# Side-chain choices in a minibinder against a RelE/ParE family toxin

The target is a bacterial RelE/ParE family toxin from a type II toxin-antitoxin system: MSLAIQKAEFFKQDYATRFAWYVDEAGPEVARRFQAVLDKSLNKLATRPDLGRPRHFRNPRLQGLRSLPVERPFNKLLIFYRADTELLHAVRLIHGARDLPRRLAEPPATE

The starting minibinder has 77 residues: DEFKEELKERISQLEFAIDFLVVVIKKFARFLKEVKKKGKFTEEDKKEKKRFKRIVDFFYKILLTDIEELIKLIKEQ

Here is the predicted structure of the unmutated complex.
Amino acid sequence: MSLAIQKAEFFKQDYATRFAWYVDEAGPEVARRFQAVLDKSLNKLATRPDLGRPRHFRNPRLQGLRSLPVERPFNKLLIFYRADTELLHAVRLIHGARDLPRRLAEPPATE
Amino acid sequence: DEFKEELKERISQLEFAIDFLVVVIKKFARFLKEVKKKGKFTEEDKKEKKRFKRIVDFFYKILLTDIEELIKLIKEQ
């Protein structure tokens, strides 16, 4: 069973920011590979939504989140998501681990 | 079958491409609005405009390539 994938607006903005960074810093071929690998990681989660690590943040708006690293070589990026019986909801895409509660609560433009 | 699975994968990639393009265009529009509002076009603004244009142009080429490959796949069935 594969869940339908829904991307939150903040997830799309996180993704666009990282894609643009790869275009500038690593070139277009790495950026294309990033897009393909991220898509593959989301489809894997849609099939097995329990793969990600449960996250336990104090902020009530961050309850029920799980995280999974993007597949190699992009594994420093974490996919934050929720799943129910019908949908995989991709919530955020965050580079690094520090200060995650604050970064998750803020719009992508403040990072 | 193999065709159905490959079609699904290519549609997913196309959807990602469209999501990205929409976000970048919105960011570019906001950037242009802020430049107009402040009434001056700094060297930093010139660099940022060039960056937006490069990203949009590159992505447009990716999108065209992906669409052409999808059409070719369909025609060969």
């Amino acid at each position: 069973m594969s869940l339908a994938i829904q991307k939150a607006e903040f997830f799309k903005q996180d993704y666009a920011t990282r894609f643009a960074w790869y275009v500038d810093e690593a070139g277009p071929e790495v950026a294309r590979r990033f897009q393909a690998v991220l898509d593959k990681s989301l489809n894997k989660l849609a099939t097995r939504p329990d793969l990600g690590r449960p996250r336990h943040f104090r902020n009530p708006r961050l309850q029920g989140l799980r995280s999974l690293p993007v597949e190699r070589p992009f594994n420093k990026l974490l996919i934050f998501y929720r799943a129910d019986t019908e949908l995989l909801h991709a919530v955020r895409l965050i580079h690094g681990a520090r200060d995650l509660p604050r970064r998750l609560a803020e719009p992508p433009a403040t990072e | 079958d193999e065709f159905k699975e490959e079609l699904k994968e290519r549609i997913s990639q196309l959807e990602f491409a469209i999501d990205f393009l929409v976000v970048v265009i919105k960011k570019f529009a906001r950037f242009l609005k802020e430049v107009k509002k402040k009434g001056k076009f700094t060297e930093e603004d010139k660099k940022e405009k060039k960056r937006f244009k490069r990203i949009v142009d590159f992505f447009y080429k990716i999108l065209l390539t992906d669409i052409e490959e999808l059409i070719k796949l369909i025609k060969e069935q």

The site is mostly helical. Target Y15, A16, F19, A20, V23, L38 and L42 offer a nonpolar surface, bordered by charged K7, K12, D24, R32 and D39. The binder's first helix packs against it with F16, F20 and V23, while binder D19 pairs with the two lysines. Its second helix contributes I55, F58, F59 and I62, plus salt bridges to target D24 and R32.

All structures and binding effects here come from computation, so they may not hold experimentally.

## 1. Positions 27 and 54

K to Q at position 27, with R to N at position 54, is computed to be neutral. The binder gives up a hydrogen bond to target T17 and a salt bridge to target D24, so neither seems essential here, perhaps because binder R51 also pairs with that aspartate. The starting design remains the current lead.

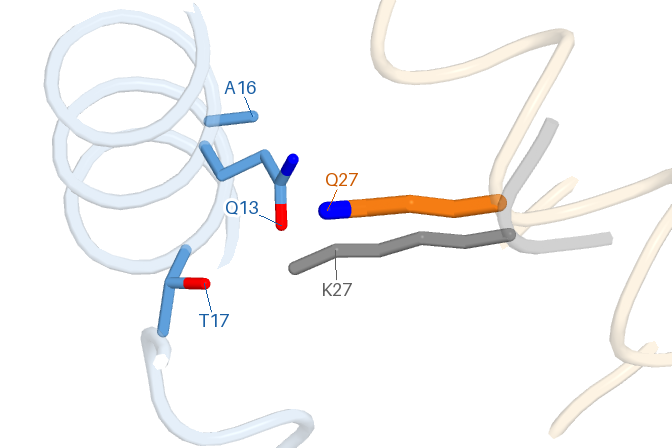
K to Q at position 27, with the old side chain gray, the new one orange, and target Q13, A16 and T17 blue. Throughout, dashed lines are the polar contacts of just the one model drawn; the description keeps to bonds found in a majority of the models.

## 2. Positions 16 and 23

Combining F to L at position 16 with V to L at position 23 is computed to be unfavorable. Binder F16 normally lies among target K7, Y15, Q35, L38, D39 and L42, and binder V23 against target K12, Q13 and A16. The variant cannot be placed reliably. Both positions stay hydrophobic, which suggests a problem of shape.

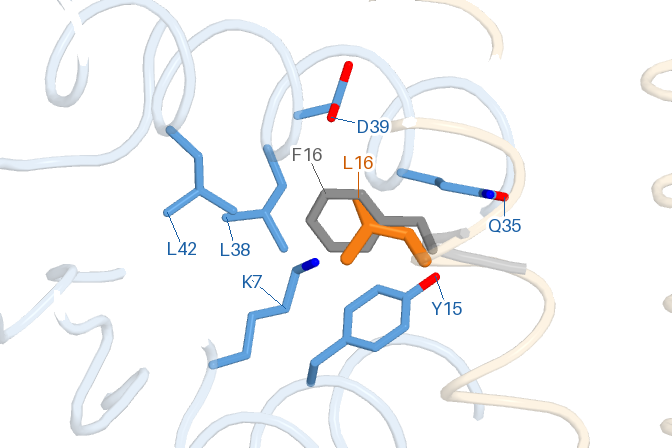
F to L at position 16, with target Y15, L38, D39 and L42.

## 3. Positions 16 and 27

F to K at position 16 and K to E at position 27 are computed to be unfavorable together. The binding geometry is uncertain. Lysine would bring a charge beside target L38 and L42, while glutamate replaces the hydrogen bond donor for target T17, and either could be costly.

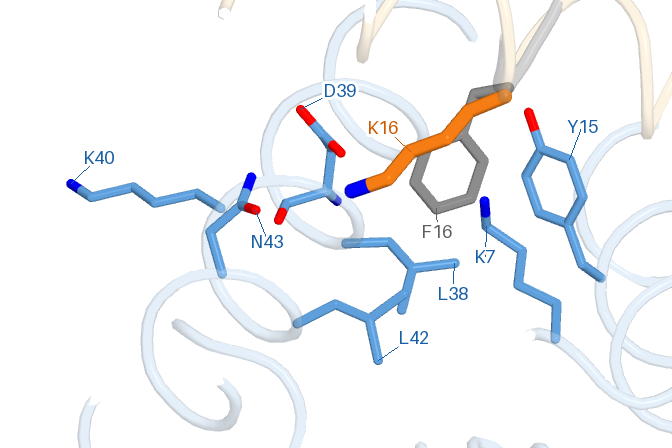
F to K at position 16, overlaid on the earlier design's pose, with target Y15, L38, D39 and L42.

## 4. Positions 62 and 66

With I to L at position 62 and D to S at position 66, the computed effect is unfavorable. Both original residues engage target R32, one by packing and one through a salt bridge. Serine cannot supply that charge, but without a trustworthy pose the cause stays open.

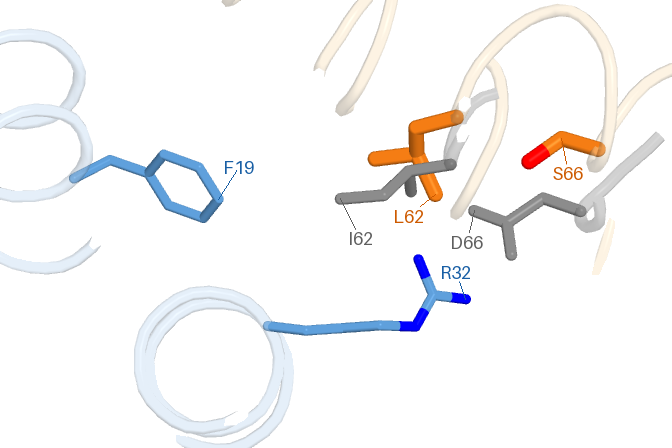
I to L at position 62 and D to S at position 66, with target F19 and R32.

## 5. Position 58

On its own, F to V at position 58 is computed to be favorable. Valine keeps the second helix's contacts with target V23 and P28 and adds target F19. Binder I62 now reaches target F19 and Q35, and binder F20 reaches target K7, so removing the ring may let the helices settle closer. This becomes the current lead.

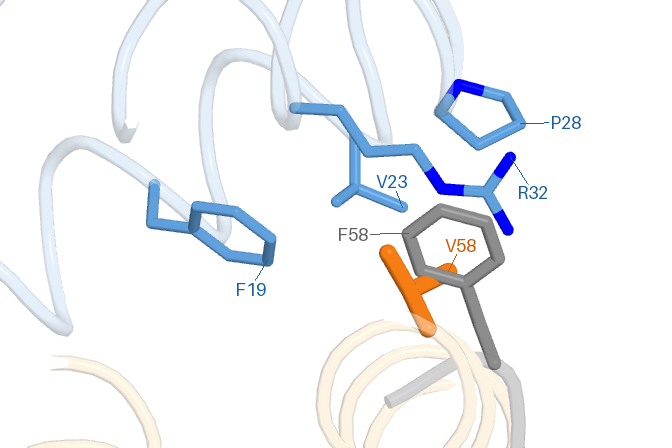
F to V at position 58, with target F19, V23 and P28.

## 6. Positions 17 and 23

A to Y at position 17, paired with V to L at position 23, is computed to be strongly unfavorable. Binder A17 only grazes target Q35, whereas binder V23 rests on target K12, Q13 and A16. Enlarging both may crowd the first helix, though there is no dependable pose to confirm it.

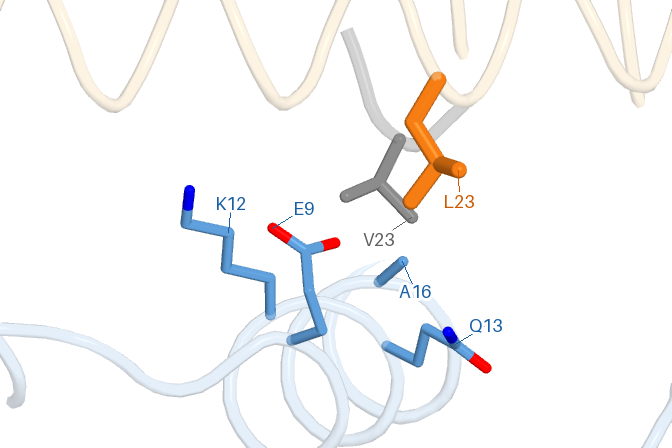
V to L at position 23, with target K12, Q13 and A16.

## 7. Positions 27 and 66

The variant with K to R at position 27 and D to Q at position 66 is computed to be favorable. Arginine keeps the hydrogen bond to target T17 and adds bonds to the side chain and backbone of target Q13, as its multiple donors allow. Position 66 merely brushes target Q35 before and after, and binder I62 loses its packing there. The contacts point to arginine, although it is not tested alone. Both substitutions carry forward.

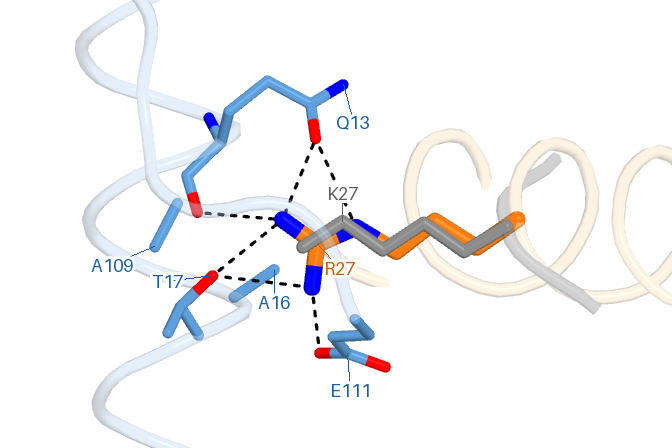
K to R at position 27, with target Q13, A16 and T17.

## 8. Position 27

Changing R to Y at position 27 is computed to be unfavorable. Tyrosine lies against target Q13 and hydrogen bonds to it, but loses the bonds to that residue's backbone and to target T17. Its single hydroxyl apparently cannot replace arginine's network.

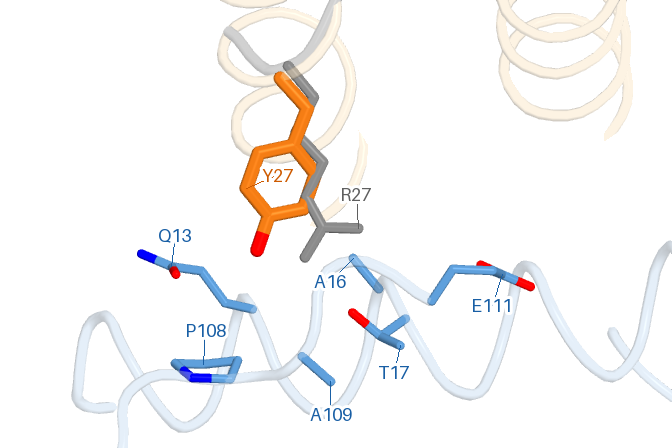
R to Y at position 27, with target Q13, A16 and T17.

## 9. Positions 51 and 58

R to S at position 51 plus V to I at position 58 is computed to be unfavorable. Serine loses arginine's packing and salt bridge with target D24. Isoleucine still covers target F19, V23 and P28, and neighboring binder residues gain packing, so the missing charge pair is the likelier cause.

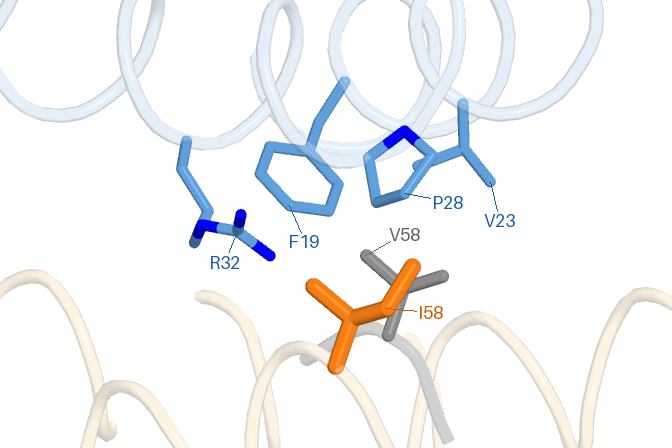
V to I at position 58, with target F19, V23 and P28.

## 10. Position 23

A single substitution, V to N at position 23, is computed to be strongly unfavorable. Valine's packing against target K12, Q13 and A16 dwindles to a faint touch on the alanine. Binder F16 also loses target L42, binder D19 its salt bridge to target K7, and binder R27 its bond to the target Q13 backbone. A compact nonpolar residue here seems to seat much of the first helix.

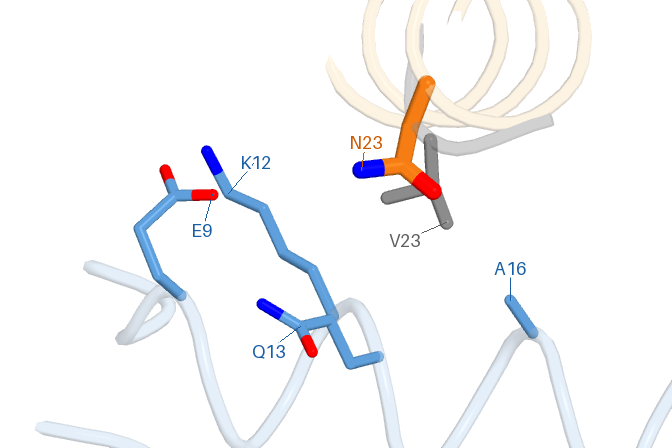
V to N at position 23, with target K12, Q13 and A16.

## 11. Positions 13 and 20

Together, Q to L at position 13 and F to L at position 20 are computed to be neutral. Binder L13 gains packing against target A36 and D39 and a backbone hydrogen bond to target Q35, with no net benefit. Binder L20 meets target Y15, A16 and F19 just as the ring does. The current lead stands.

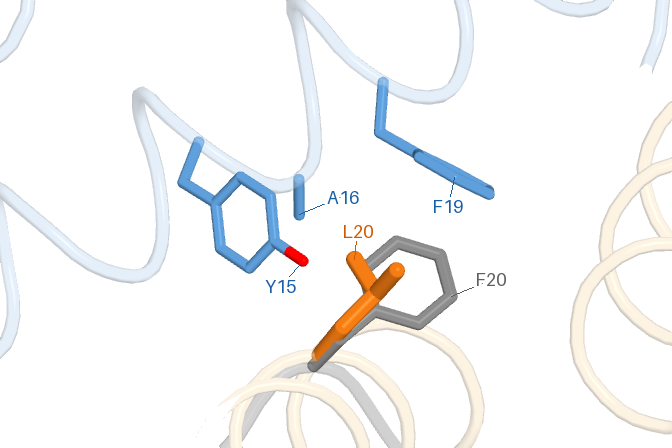
F to L at position 20, with target Y15, A16 and F19.

## 12. Positions 16 and 59

For F to M at position 16 with F to I at position 59, the computed effect is favorable. Methionine keeps target K7, Y15, L38 and D39, trading L42 for Q35. Isoleucine packs against target F19, which binder F59 hardly reaches in the current lead, and binder Q13 gains a backbone hydrogen bond to target Q35. Flexibility, reduced bulk or both may improve the fit, and the pair is kept.

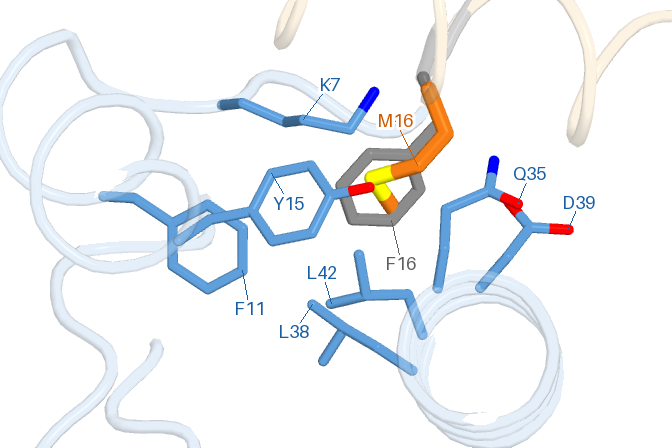
F to M at position 16, with target Y15, Q35, L38 and D39.

## 13. Positions 12 and 27

S to D at position 12, alongside R to K at position 27, is computed to be unfavorable. Aspartate loses serine's hydrogen bonds to target D39 and N43 and puts like charges near each other. Lysine finds a salt bridge with target E111 but abandons target Q13 and T17. Either loss could outweigh the new contacts.

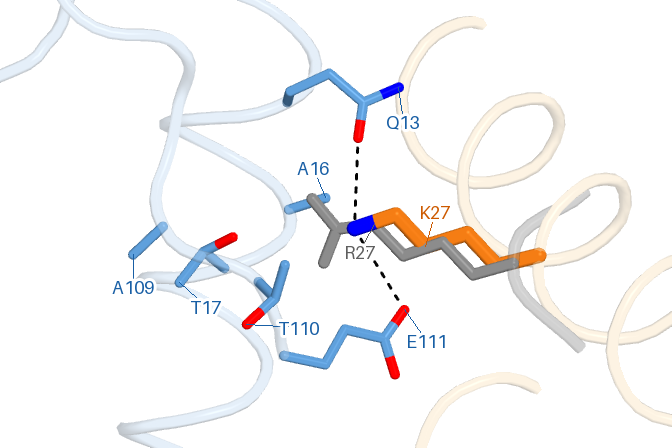
R to K at position 27, with target Q13, T17 and E111.

## 14. Positions 27 and 54

Pairing R to K at position 27 with R to N at position 54 is computed to be unfavorable. Lysine holds target T17 but not Q13, while asparagine loses the salt bridge to target D24 and most contact with target V23. Since binder N54 appears in the neutral first variant, position 27 is the stronger suspect.

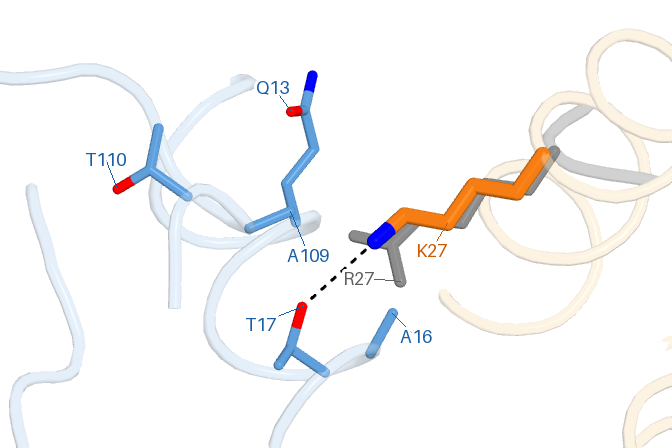
R to K at position 27, with target Q13, A16 and T17.

## 15. Position 24

V to W at position 24 is computed to make little difference. Valine has no consistent target partner, whereas tryptophan covers target A16 and A20 and hydrogen bonds to the A16 backbone. The contacts do not explain why this brings no gain, and valine stays.

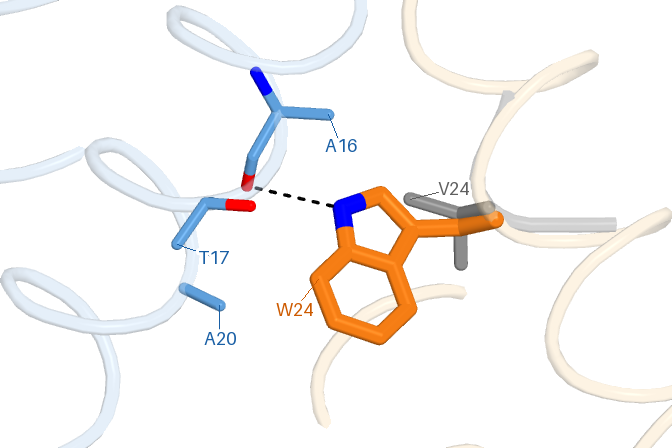
V to W at position 24, with target A16, T17 and A20.

## 16. Positions 17 and 23

A to L at position 17 and V to L at position 23 are jointly computed to be strongly unfavorable. Binder L17 gains packing against target Q35, but binder L23 loses target A16. Hydrogen bonds from binder S12 to target D39 and N43, and from binder Q13 to target Q35, disappear. The added bulk plausibly shifts the first helix.

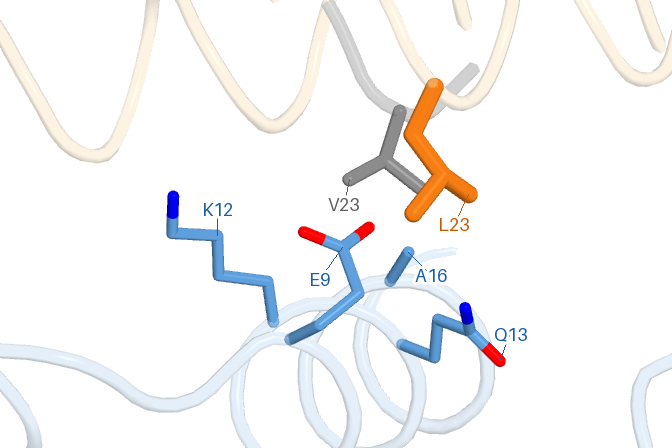
V to L at position 23, with target E9, K12, Q13 and A16.

## 17. Positions 27 and 51

The combination of R to L at position 27 and R to F at position 51 is computed to be strongly unfavorable. Leucine forfeits the hydrogen bonds to target Q13 and T17 and finds no lasting replacement. Phenylalanine rests on target A20 and D24 but cannot form a salt bridge. This edge of the site appears to need polar partners.

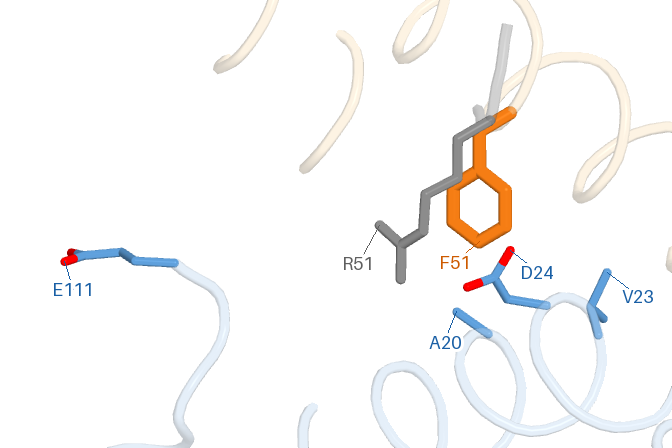
R to F at position 51, with target A20, V23 and D24.

## 18. Positions 20 and 62

F to L at position 20, with I to D at position 62, is computed to be strongly favorable. Leucine retains target Y15, A16 and F19. Aspartate leaves target F19 but stays against target R32, where opposite charge may help, although no salt bridge is modelled. Binder M16 gains a backbone hydrogen bond to target Y15 and loses target K7. Binder L20 appears in neutral variant 11, which hints at a role for aspartate, but the backgrounds differ. Both substitutions enter the current lead.

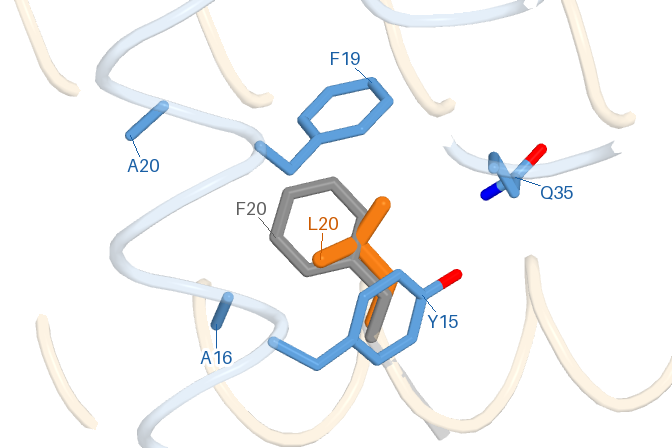
F to L at position 20, with target Y15, A16, F19 and A20.

## 19. Position 24

In this background, V to W at position 24 is again computed to be neutral. Valine only skims target A16, while tryptophan bonds to its backbone and packs against target A16 and A20. Extra contact need not improve predicted binding, and the substitution is not kept.

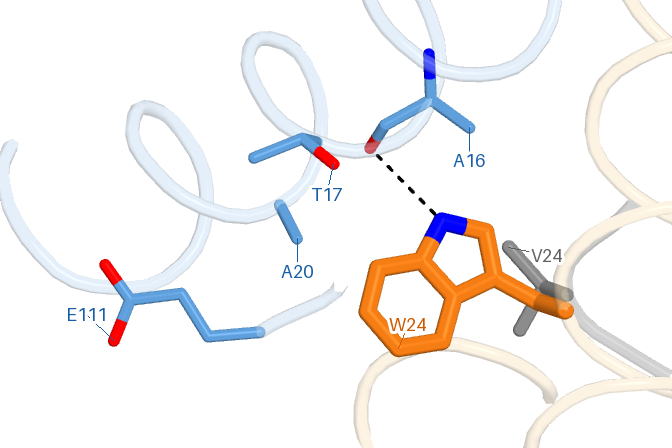
V to W at position 24, with target A16, A20 and E111.

## What this target wants from a binder

The best design is variant 18: DEFKEELKERISQLEMAIDLLVVVIKRFARFLKEVKKKGKFTEEDKKEKKRFKRIVDVIYKDLLTQIEELIKLIKEQ

It carries M16, L20, R27, V58, I59, D62 and Q66. Relative to the start, this set is computed to be strongly favorable, and the interface is predicted with confidence.

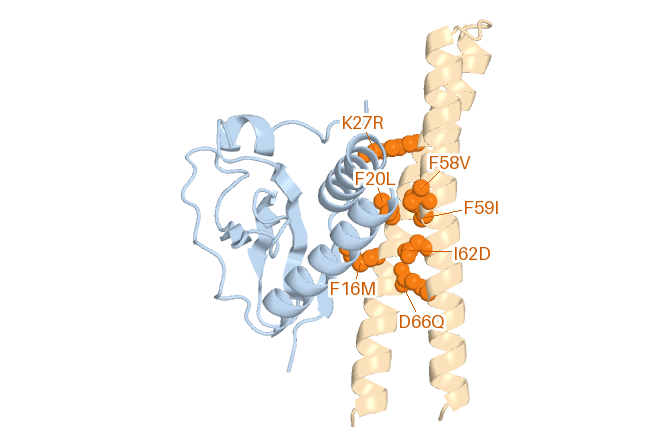
The final complex, with the target pale blue, the binder pale orange, and side chains that differ from the start as orange spheres.

The predictions favor a nonpolar center of moderately sized side chains. On the first helix, binder M16 and L20 cover the area around target Y15, and compact binder V23 fits against target K12 and A16. On the second, binder I55 meets target A20, and binder V58 and I59 meet target F19. Of the phenylalanine replacements, only the one at position 58 is shown to help alone.

Around that center, they favor matched polar groups: binder S12 for target D39 and N43, binder D19 for target K7 and K12, binder R27 for target Q13 and T17, binder R51 for target D24, and probably an acid at position 62 beside target R32.

They argue against asparagine at binder position 23, enlarging positions 17 and 23 together, and replacing R27. Paired substitutions also caution against lysine at position 16, aspartate at position 12 and losing binder R51.